Client: One lysine, in a loop of the archaeal Nmd3 N-terminal domain-containing protein, meets both chains of my antibody Fv.

Here is the target: MSKSTHFNNPKYFEAIIQLRPYNQEVFEFIEKQIQNKNNQEYFISKIEELKTGIDIYFSSQRYARTLGQLLKRKFPKGELLITKKMHTRDRMTDRELSRATVLFRLKKKRDDVKEE

Here is the starting design: VH: EVQLVESGGGLVKPGGSLRLSCAASGFKFMFHWMHWVRQTPEKRLEWVATIDHTGTRTYFPDSVKGRFTISRDNAKNSLYLQMNSLRAEDTAVYYCARDSVVDSERGETAIDVWGQGTTVTVSS VL: DIVMTQTPLSLSVTPGQPASISCKSSQRILDSYGNTYLNWYLQKPGQSPQLLIYYVSNRFSGVPDRFSGSGSGTDFTLKISRVEAEDVGVYYCMQDLQYPFTFGGGTKVEIK

The predicted pose of the binder on its target:
Amino acid sequence: MSKSTHFNNPKYFEAIIQLRPYNQEVFEFIEKQIQNKNNQEYFISKIEELKTGIDIYFSSQRYARTLGQLLKRKFPKGELLITKKMHTRDRMTDRELSRATVLFRLKKKRDDVKEE
Amino acid sequence: EVQLVESGGGLVKPGGSLRLSCAASGFKFMFHWMHWVRQTPEKRLEWVATIDHTGTRTYFPDSVKGRFTISRDNAKNSLYLQMNSLRAEDTAVYYCARDSVVDSERGETAIDVWGQGTTVTVSS
Amino acid sequence: DIVMTQTPLSLSVTPGQPASISCKSSQRILDSYGNTYLNWYLQKPGQSPQLLIYYVSNRFSGVPDRFSGSGSGTDFTLKISRVEAEDVGVYYCMQDLQYPFTFGGGTKVEIK
Repeated sequence: MSKSTHFNNPKYFEAIIQLRPYNQEVFEFIEKQIQNKNNQEYFISKIEELKTGIDIYFSSQRYARTLGQLLKRKFPKGELLITKKMHTRDRMTDRELSRATVLFRLKKKRDDVKEE
Repeated sequence: EVQLVESGGGLVKPGGSLRLSCAASGFKFMFHWMHWVRQTPEKRLEWVATIDHTGTRTYFPDSVKGRFTISRDNAKNSLYLQMNSLRAEDTAVYYCARDSVVDSERGETAIDVWGQGTTVTVSS
Repeated sequence: DIVMTQTPLSLSVTPGQPASISCKSSQRILDSYGNTYLNWYLQKPGQSPQLLIYYVSNRFSGVPDRFSGSGSGTDFTLKISRVEAEDVGVYYCMQDLQYPFTFGGGTKVEIK
């Protein structure tokens, strides 16, 4: 249970999945995939609502990238962009502290209106 | 404008049960992790329960694990705490509390809003 | 469990004078990214707690700049540069790095 100490941290995240705009069907698909994976290491640690959409802070960079591909397959009209963003560098340990951003963008039209 | 309003407190005998409710308003409840925190008569603060935004992940300290259940109804913007097998040491003011991103540049979170509390007294 | 120990238990302060509150954790409260999940709350008489400082040193929205937090490792400090009457209450430190989340025992601040 505590063998991986970062999974005892409810605020832990390695990736931000950005939905632009917010779309309820897309968000529910993401949640369903996480539930079906049934892995205690895969969780959403926080959600931030923005005017342009939502940011979903996710525990696993690797699975966040997988979710991005699943989103593209399920919603092929969407655009997927995966980038790596340096958040900080620990000078004492010289370790690179970085996170992935998984951007999934839908065209701004009826879906945006229906979800908001 | 953000509000959390607790209810359901009262006097109950040891071994009894009580269900607390928290009505949320002024924000999108479904995007927030929520907590229950209690304050004992000695004025100590004790974390009691956490629930994620979906209600599927719940967390408890050993002192209440197995006796308390946390749940939510996102359609009703409501948070609940079911307390069973109550003991004298469960006597406290129970606060509903919201977890939020308090710094969007770094994704930092904290408990930022507390309700006014509801009093639970467990005595013979 | 991470035990949070506050000192002093109470402070009696002349208005306009500084106050300092110590919080020590039984272990480091760092995540793998170097974030320190140490928060400070104030509970004014008759009110529920309110957030003052998050992640050691960041003031929450609306908190006056006379409040400052500092510290690292296991030793943390909340300072009030000039105590005002509205600052009366009980101050709590708190860690939310890992379950169970734990609070310090509180420090009561009063006006002398």

Consultant: That is target Lys11, which forms a salt bridge with light Asp96 and hydrogen bonds with heavy Thr109, numbering sequentially along each chain. Every structure and binding effect here comes from prediction, and none is measured.

Client: Each step builds on the running best. What does swapping light tyrosine 99 to phenylalanine do?

Consultant: It is predicted to improve binding, and it carries forward. Either ring at this CDR-L3 position rests against target Pro10, but Phe99 adds a backbone-to-backbone hydrogen bond with target Asn8. Removing the hydroxyl may let the loop settle closer.

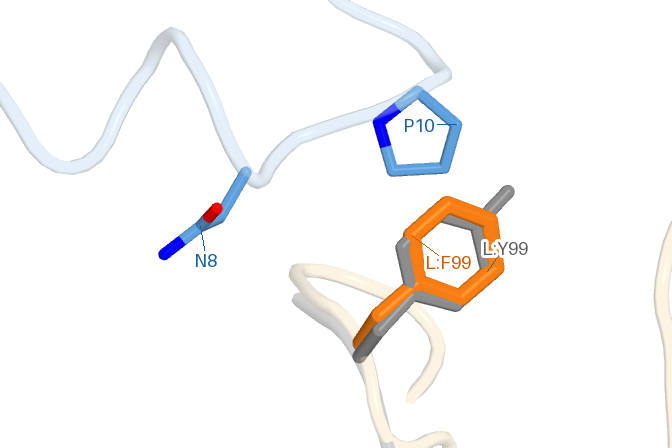
Light tyrosine 99 to phenylalanine, with the old side chain gray, the new one orange, and target Asn8 and Pro10 blue. The close-ups each come from a single predicted structure, whose polar contacts are dashed; the text counts only contacts that most of the models share.

Client: And heavy tryptophan 33 to proline, in CDR-H1?

Consultant: Predicted affinity falls. The tryptophan lies against target Pro10 and Ser45 and hydrogen bonds to the backbone of target Ile44. Proline only grazes Ser45, presumably lacking the reach, and has no hydrogen bond donor to offer.

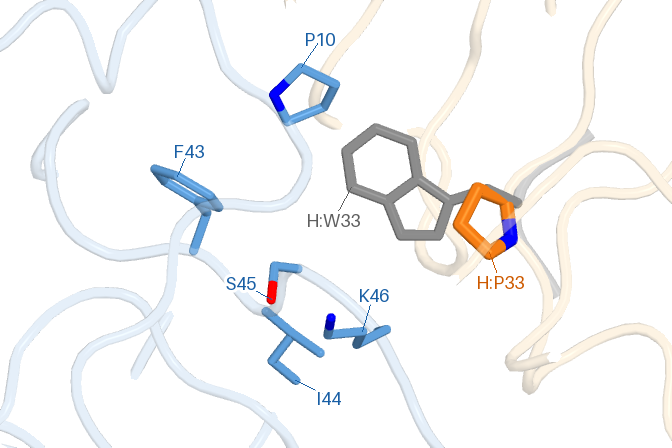
Heavy tryptophan 33 to proline, with target Pro10, Ile44 and Ser45.

Client: What about light asparagine 35 to tryptophan, in CDR-L1?

Consultant: That ranks lower. A glancing contact with target Arg99 gives way to an equally faint one with target His87, while light Tyr33 gains contact with target Thr88. These small shifts do not clearly explain the loss.

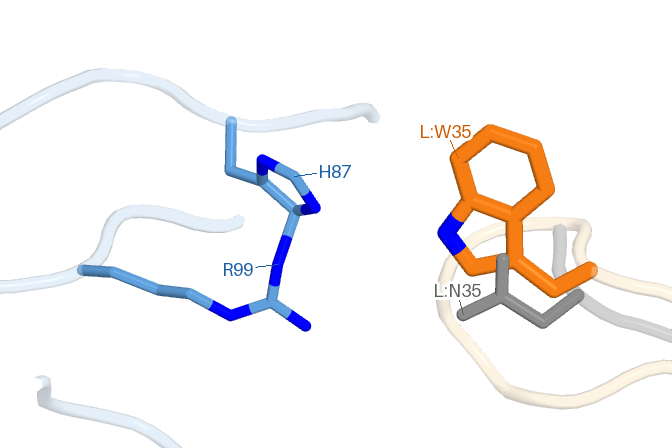
Light asparagine 35 to tryptophan, with target His87 and Arg99.

Client: How does heavy alanine 110 to arginine fare in CDR-H3?

Consultant: Predicted affinity falls sharply. Both residues just brush target Lys11. Heavy Asp99 gains a salt bridge to that lysine, but heavy Thr109 loses its backbone and side-chain hydrogen bonds to it. A long, positive side chain probably disturbs the arrangement around the lysine.

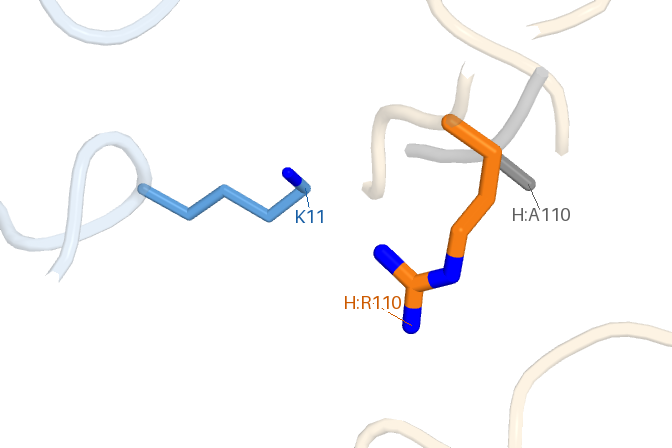
Heavy alanine 110 to arginine, with target Lys11.

Client: What happens with heavy phenylalanine 31 to valine?

Consultant: It ranks far lower. This CDR-H1 ring spans target Tyr22, Phe27, Ile47, Glu49 and Ile54, a largely hydrophobic patch, whereas valine reaches only Ile47. Heavy Lys28 also loses its salt bridge to Glu49, and heavy Trp33 and Arg57 lose hydrogen bonds to the target backbone. Valine is hydrophobic but apparently too small.

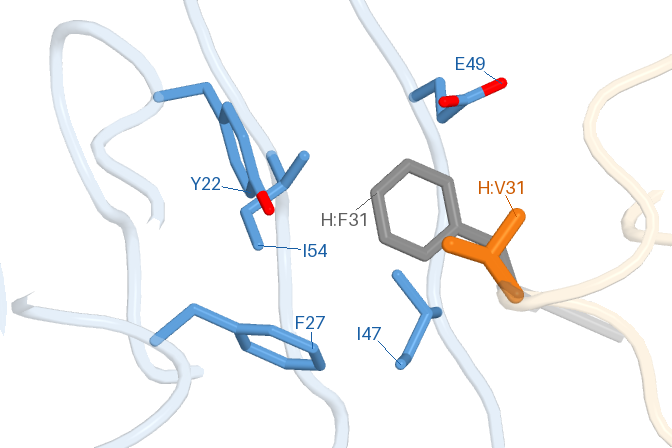
Heavy phenylalanine 31 to valine, with target Tyr22, Phe27, Ile47, Glu49 and Ile54.

Client: And heavy phenylalanine 31 to histidine?

Consultant: The swap is predicted to impair binding. Histidine still meets target Phe27, Ile47 and Glu49, and hydrogen bonds to the last. However, it loses target Tyr22 and Ile54, and the bridge from heavy Lys28 to Glu49 goes. A smaller, polar ring seems only a partial substitute.

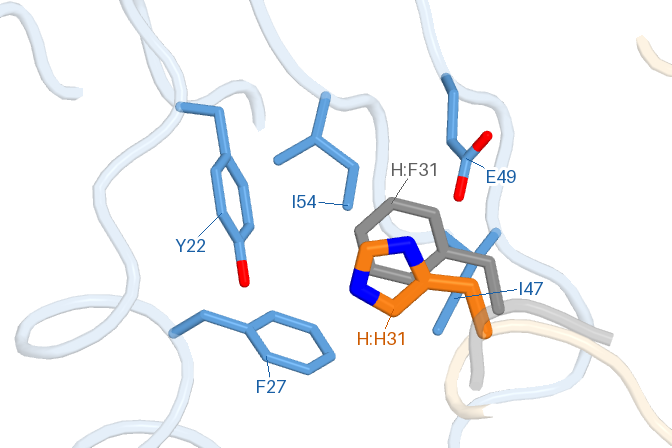
Heavy phenylalanine 31 to histidine, with target Tyr22, Phe27, Ile47, Glu49 and Ile54.

Client: Where does light tyrosine 37 to glutamate rank?

Consultant: Lower than the running best. Either residue in this CDR-L1 position touches target Lys11, but glutamate makes no salt bridge with it. Elsewhere, despite some new heavy-chain contacts, heavy His53 loses its hydrogen bond to target Glu31, and light Tyr33 parts from target His87 and Leu97. An opposite charge alone does not appear to replace the ring.

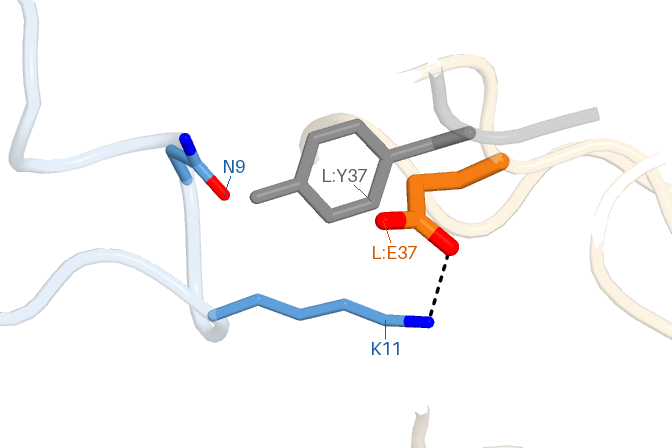
Light tyrosine 37 to glutamate, with target Asn9 and Lys11.

Client: Suppose the step is heavy alanine 110 to glutamine?

Consultant: Predicted affinity falls. Contact with target Lys11 stays marginal, and although heavy Glu108 gains a salt bridge to it, heavy Thr109 again loses a hydrogen bond there. Since glutamine is neutral, bulk is the likely problem it shares with arginine, whose charge may add to the cost.

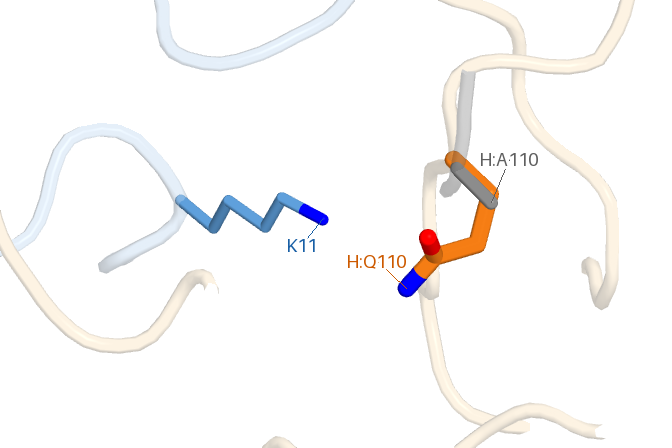
Heavy alanine 110 to glutamine, with target Lys11.

Client: What comes of heavy serine 104 to aspartate, in CDR-H3?

Consultant: That is predicted to impair binding. Serine hydrogen bonds to target Glu48, while aspartate sets one negative charge beside another. Repulsion plausibly outweighs a new contact between heavy Trp33 and target Phe43.

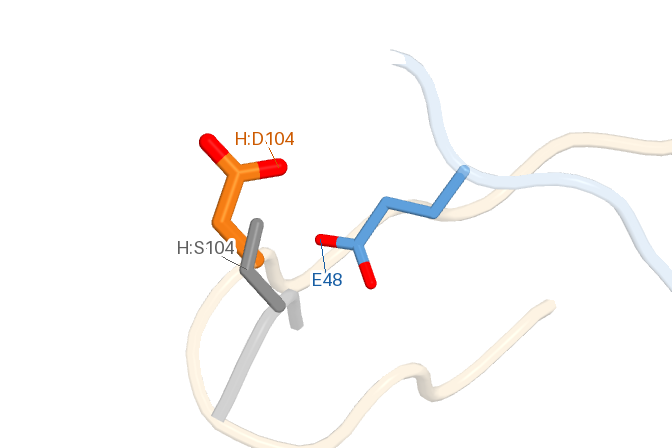
Heavy serine 104 to aspartate, with target Glu48.

Client: How about heavy phenylalanine 31 to serine?

Consultant: Predicted affinity falls steeply. Serine hydrogen bonds to target Glu49 but gives up the ring's hydrophobic contacts, and heavy Met30 loses target Phe27. Taken with valine and histidine, this suggests the patch needs broad nonpolar coverage, for which a hydrogen bond cannot compensate.

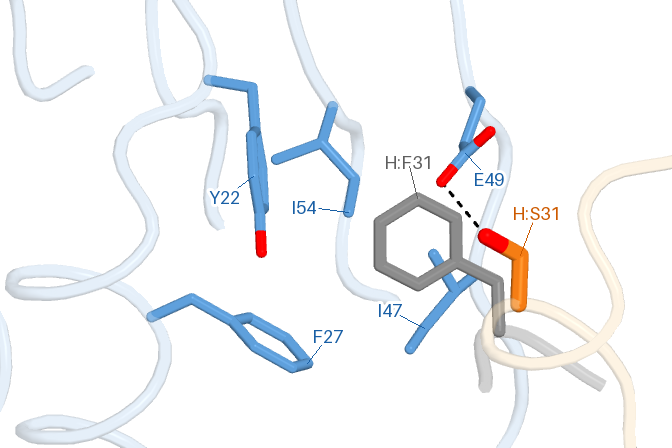
Heavy phenylalanine 31 to serine, with target Tyr22, Phe27, Ile47, Glu49 and Ile54.

Client: And light asparagine 35 to aspartate?

Consultant: It ranks higher and becomes the running best. Like asparagine, aspartate only skims target Arg99, but it may attract that positive charge without tryptophan's bulk. Around target Lys11, heavy Asp99 gains a salt bridge and heavy Thr109 gains packing. Meanwhile heavy Lys28 loses its bridge to target Glu49, and heavy Ser104 its bond to target Glu48, so the cause is uncertain.

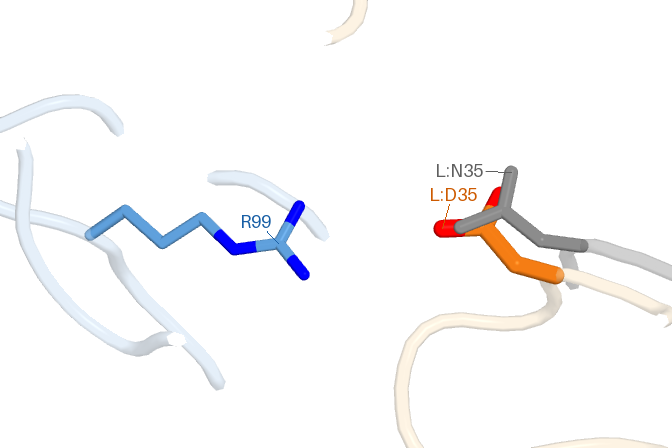
Light asparagine 35 to aspartate, with target Arg99.

Client: What does heavy arginine 57 to leucine do in CDR-H2?

Consultant: Predicted affinity is about unchanged, and arginine stays. Leucine keeps the contact with target Phe43 but drops the hydrogen bonds to the backbone of target Asn39 and Tyr42. Those bonds may add little, or leucine's nonpolar surface may make up for them.

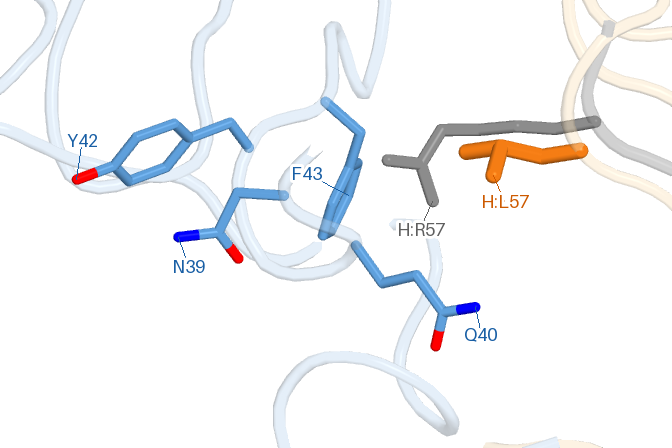
Heavy arginine 57 to leucine, with target Asn39, Gln40, Tyr42 and Phe43.

Client: What about light tyrosine 33 to leucine, in CDR-L1?

Consultant: The design ranks lower. Leucine keeps target Tyr12, His87 and Leu97 and adds Thr88, but loses target Arg99 and the hydrogen bond to the backbone of Ser98. Tyrosine's ring and hydroxyl seem to matter more than the polar contacts gained elsewhere, such as light Ser32 with target His6.

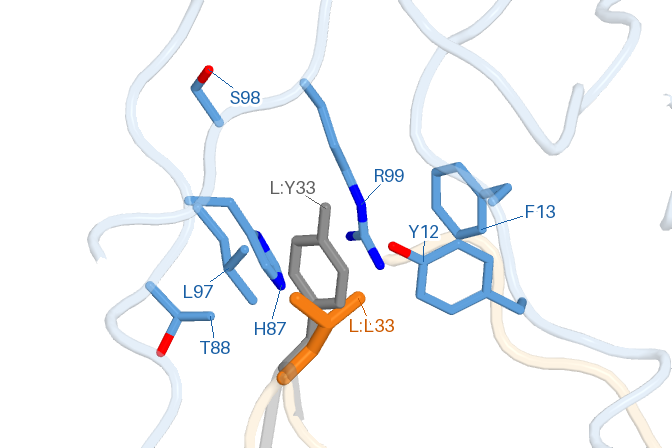
Light tyrosine 33 to leucine, with target Tyr12, His87, Thr88, Leu97, Ser98 and Arg99.

Client: And heavy threonine 109 to serine, in CDR-H3?

Consultant: Predicted affinity rises, so the swap is kept. Threonine touches target Lys11 and Lys46 and hydrogen bonds to Lys11 through its side chain. Serine stays against Lys46 and bonds to Lys11 through its backbone instead, while heavy Ser104 regains its bond to target Glu48. Shedding a methyl group may let the loop sit more comfortably.

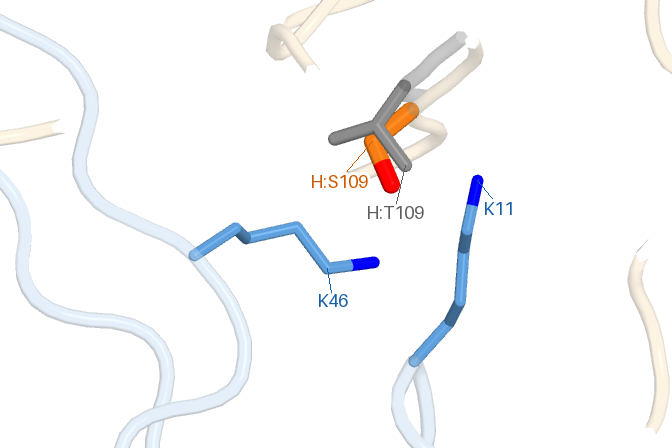
Heavy threonine 109 to serine, with target Lys11 and Lys46.

Client: Which design is best overall?

Consultant: The one combining light Phe99, light Asp35 and heavy Ser109. It ranks far higher than the start, and its interface is predicted with confidence.

Its sequence is: VH: EVQLVESGGGLVKPGGSLRLSCAASGFKFMFHWMHWVRQTPEKRLEWVATIDHTGTRTYFPDSVKGRFTISRDNAKNSLYLQMNSLRAEDTAVYYCARDSVVDSERGESAIDVWGQGTTVTVSS VL: DIVMTQTPLSLSVTPGQPASISCKSSQRILDSYGDTYLNWYLQKPGQSPQLLIYYVSNRFSGVPDRFSGSGSGTDFTLKISRVEAEDVGVYYCMQDLQFPFTFGGGTKVEIK

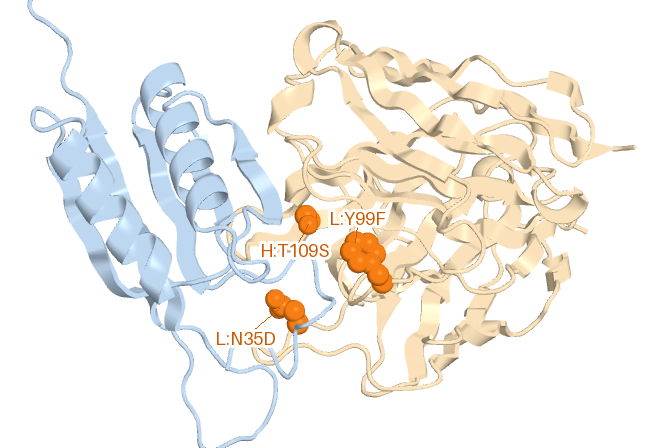
The whole final complex, with the target pale blue, the binder pale orange and side chains that differ from the start as orange spheres.

Client: So what does this target want from a binder?

Consultant: The predictions favor aromatic anchors: heavy Phe31 across the hydrophobic patch around target Ile47, heavy Trp33 against target Pro10 and Ser45, and light Tyr33 by target Tyr12 and Arg99. Target Pro10 also suits a plain phenyl ring at light 99.

Around target Lys11, they favor the ring of light Tyr37 and small side chains at heavy 109 and 110. Light Asp96 and heavy Asp99 supply salt bridges there, though no swap tests them. Aspartate suits light 35, near target Arg99, and serine suits heavy 104, while heavy 57 accepts arginine or leucine.

The things to avoid are shrinking the aromatic anchors, adding bulk at heavy 110 or light 35, trading light Tyr37 for glutamate, and placing a negative charge beside target Glu48.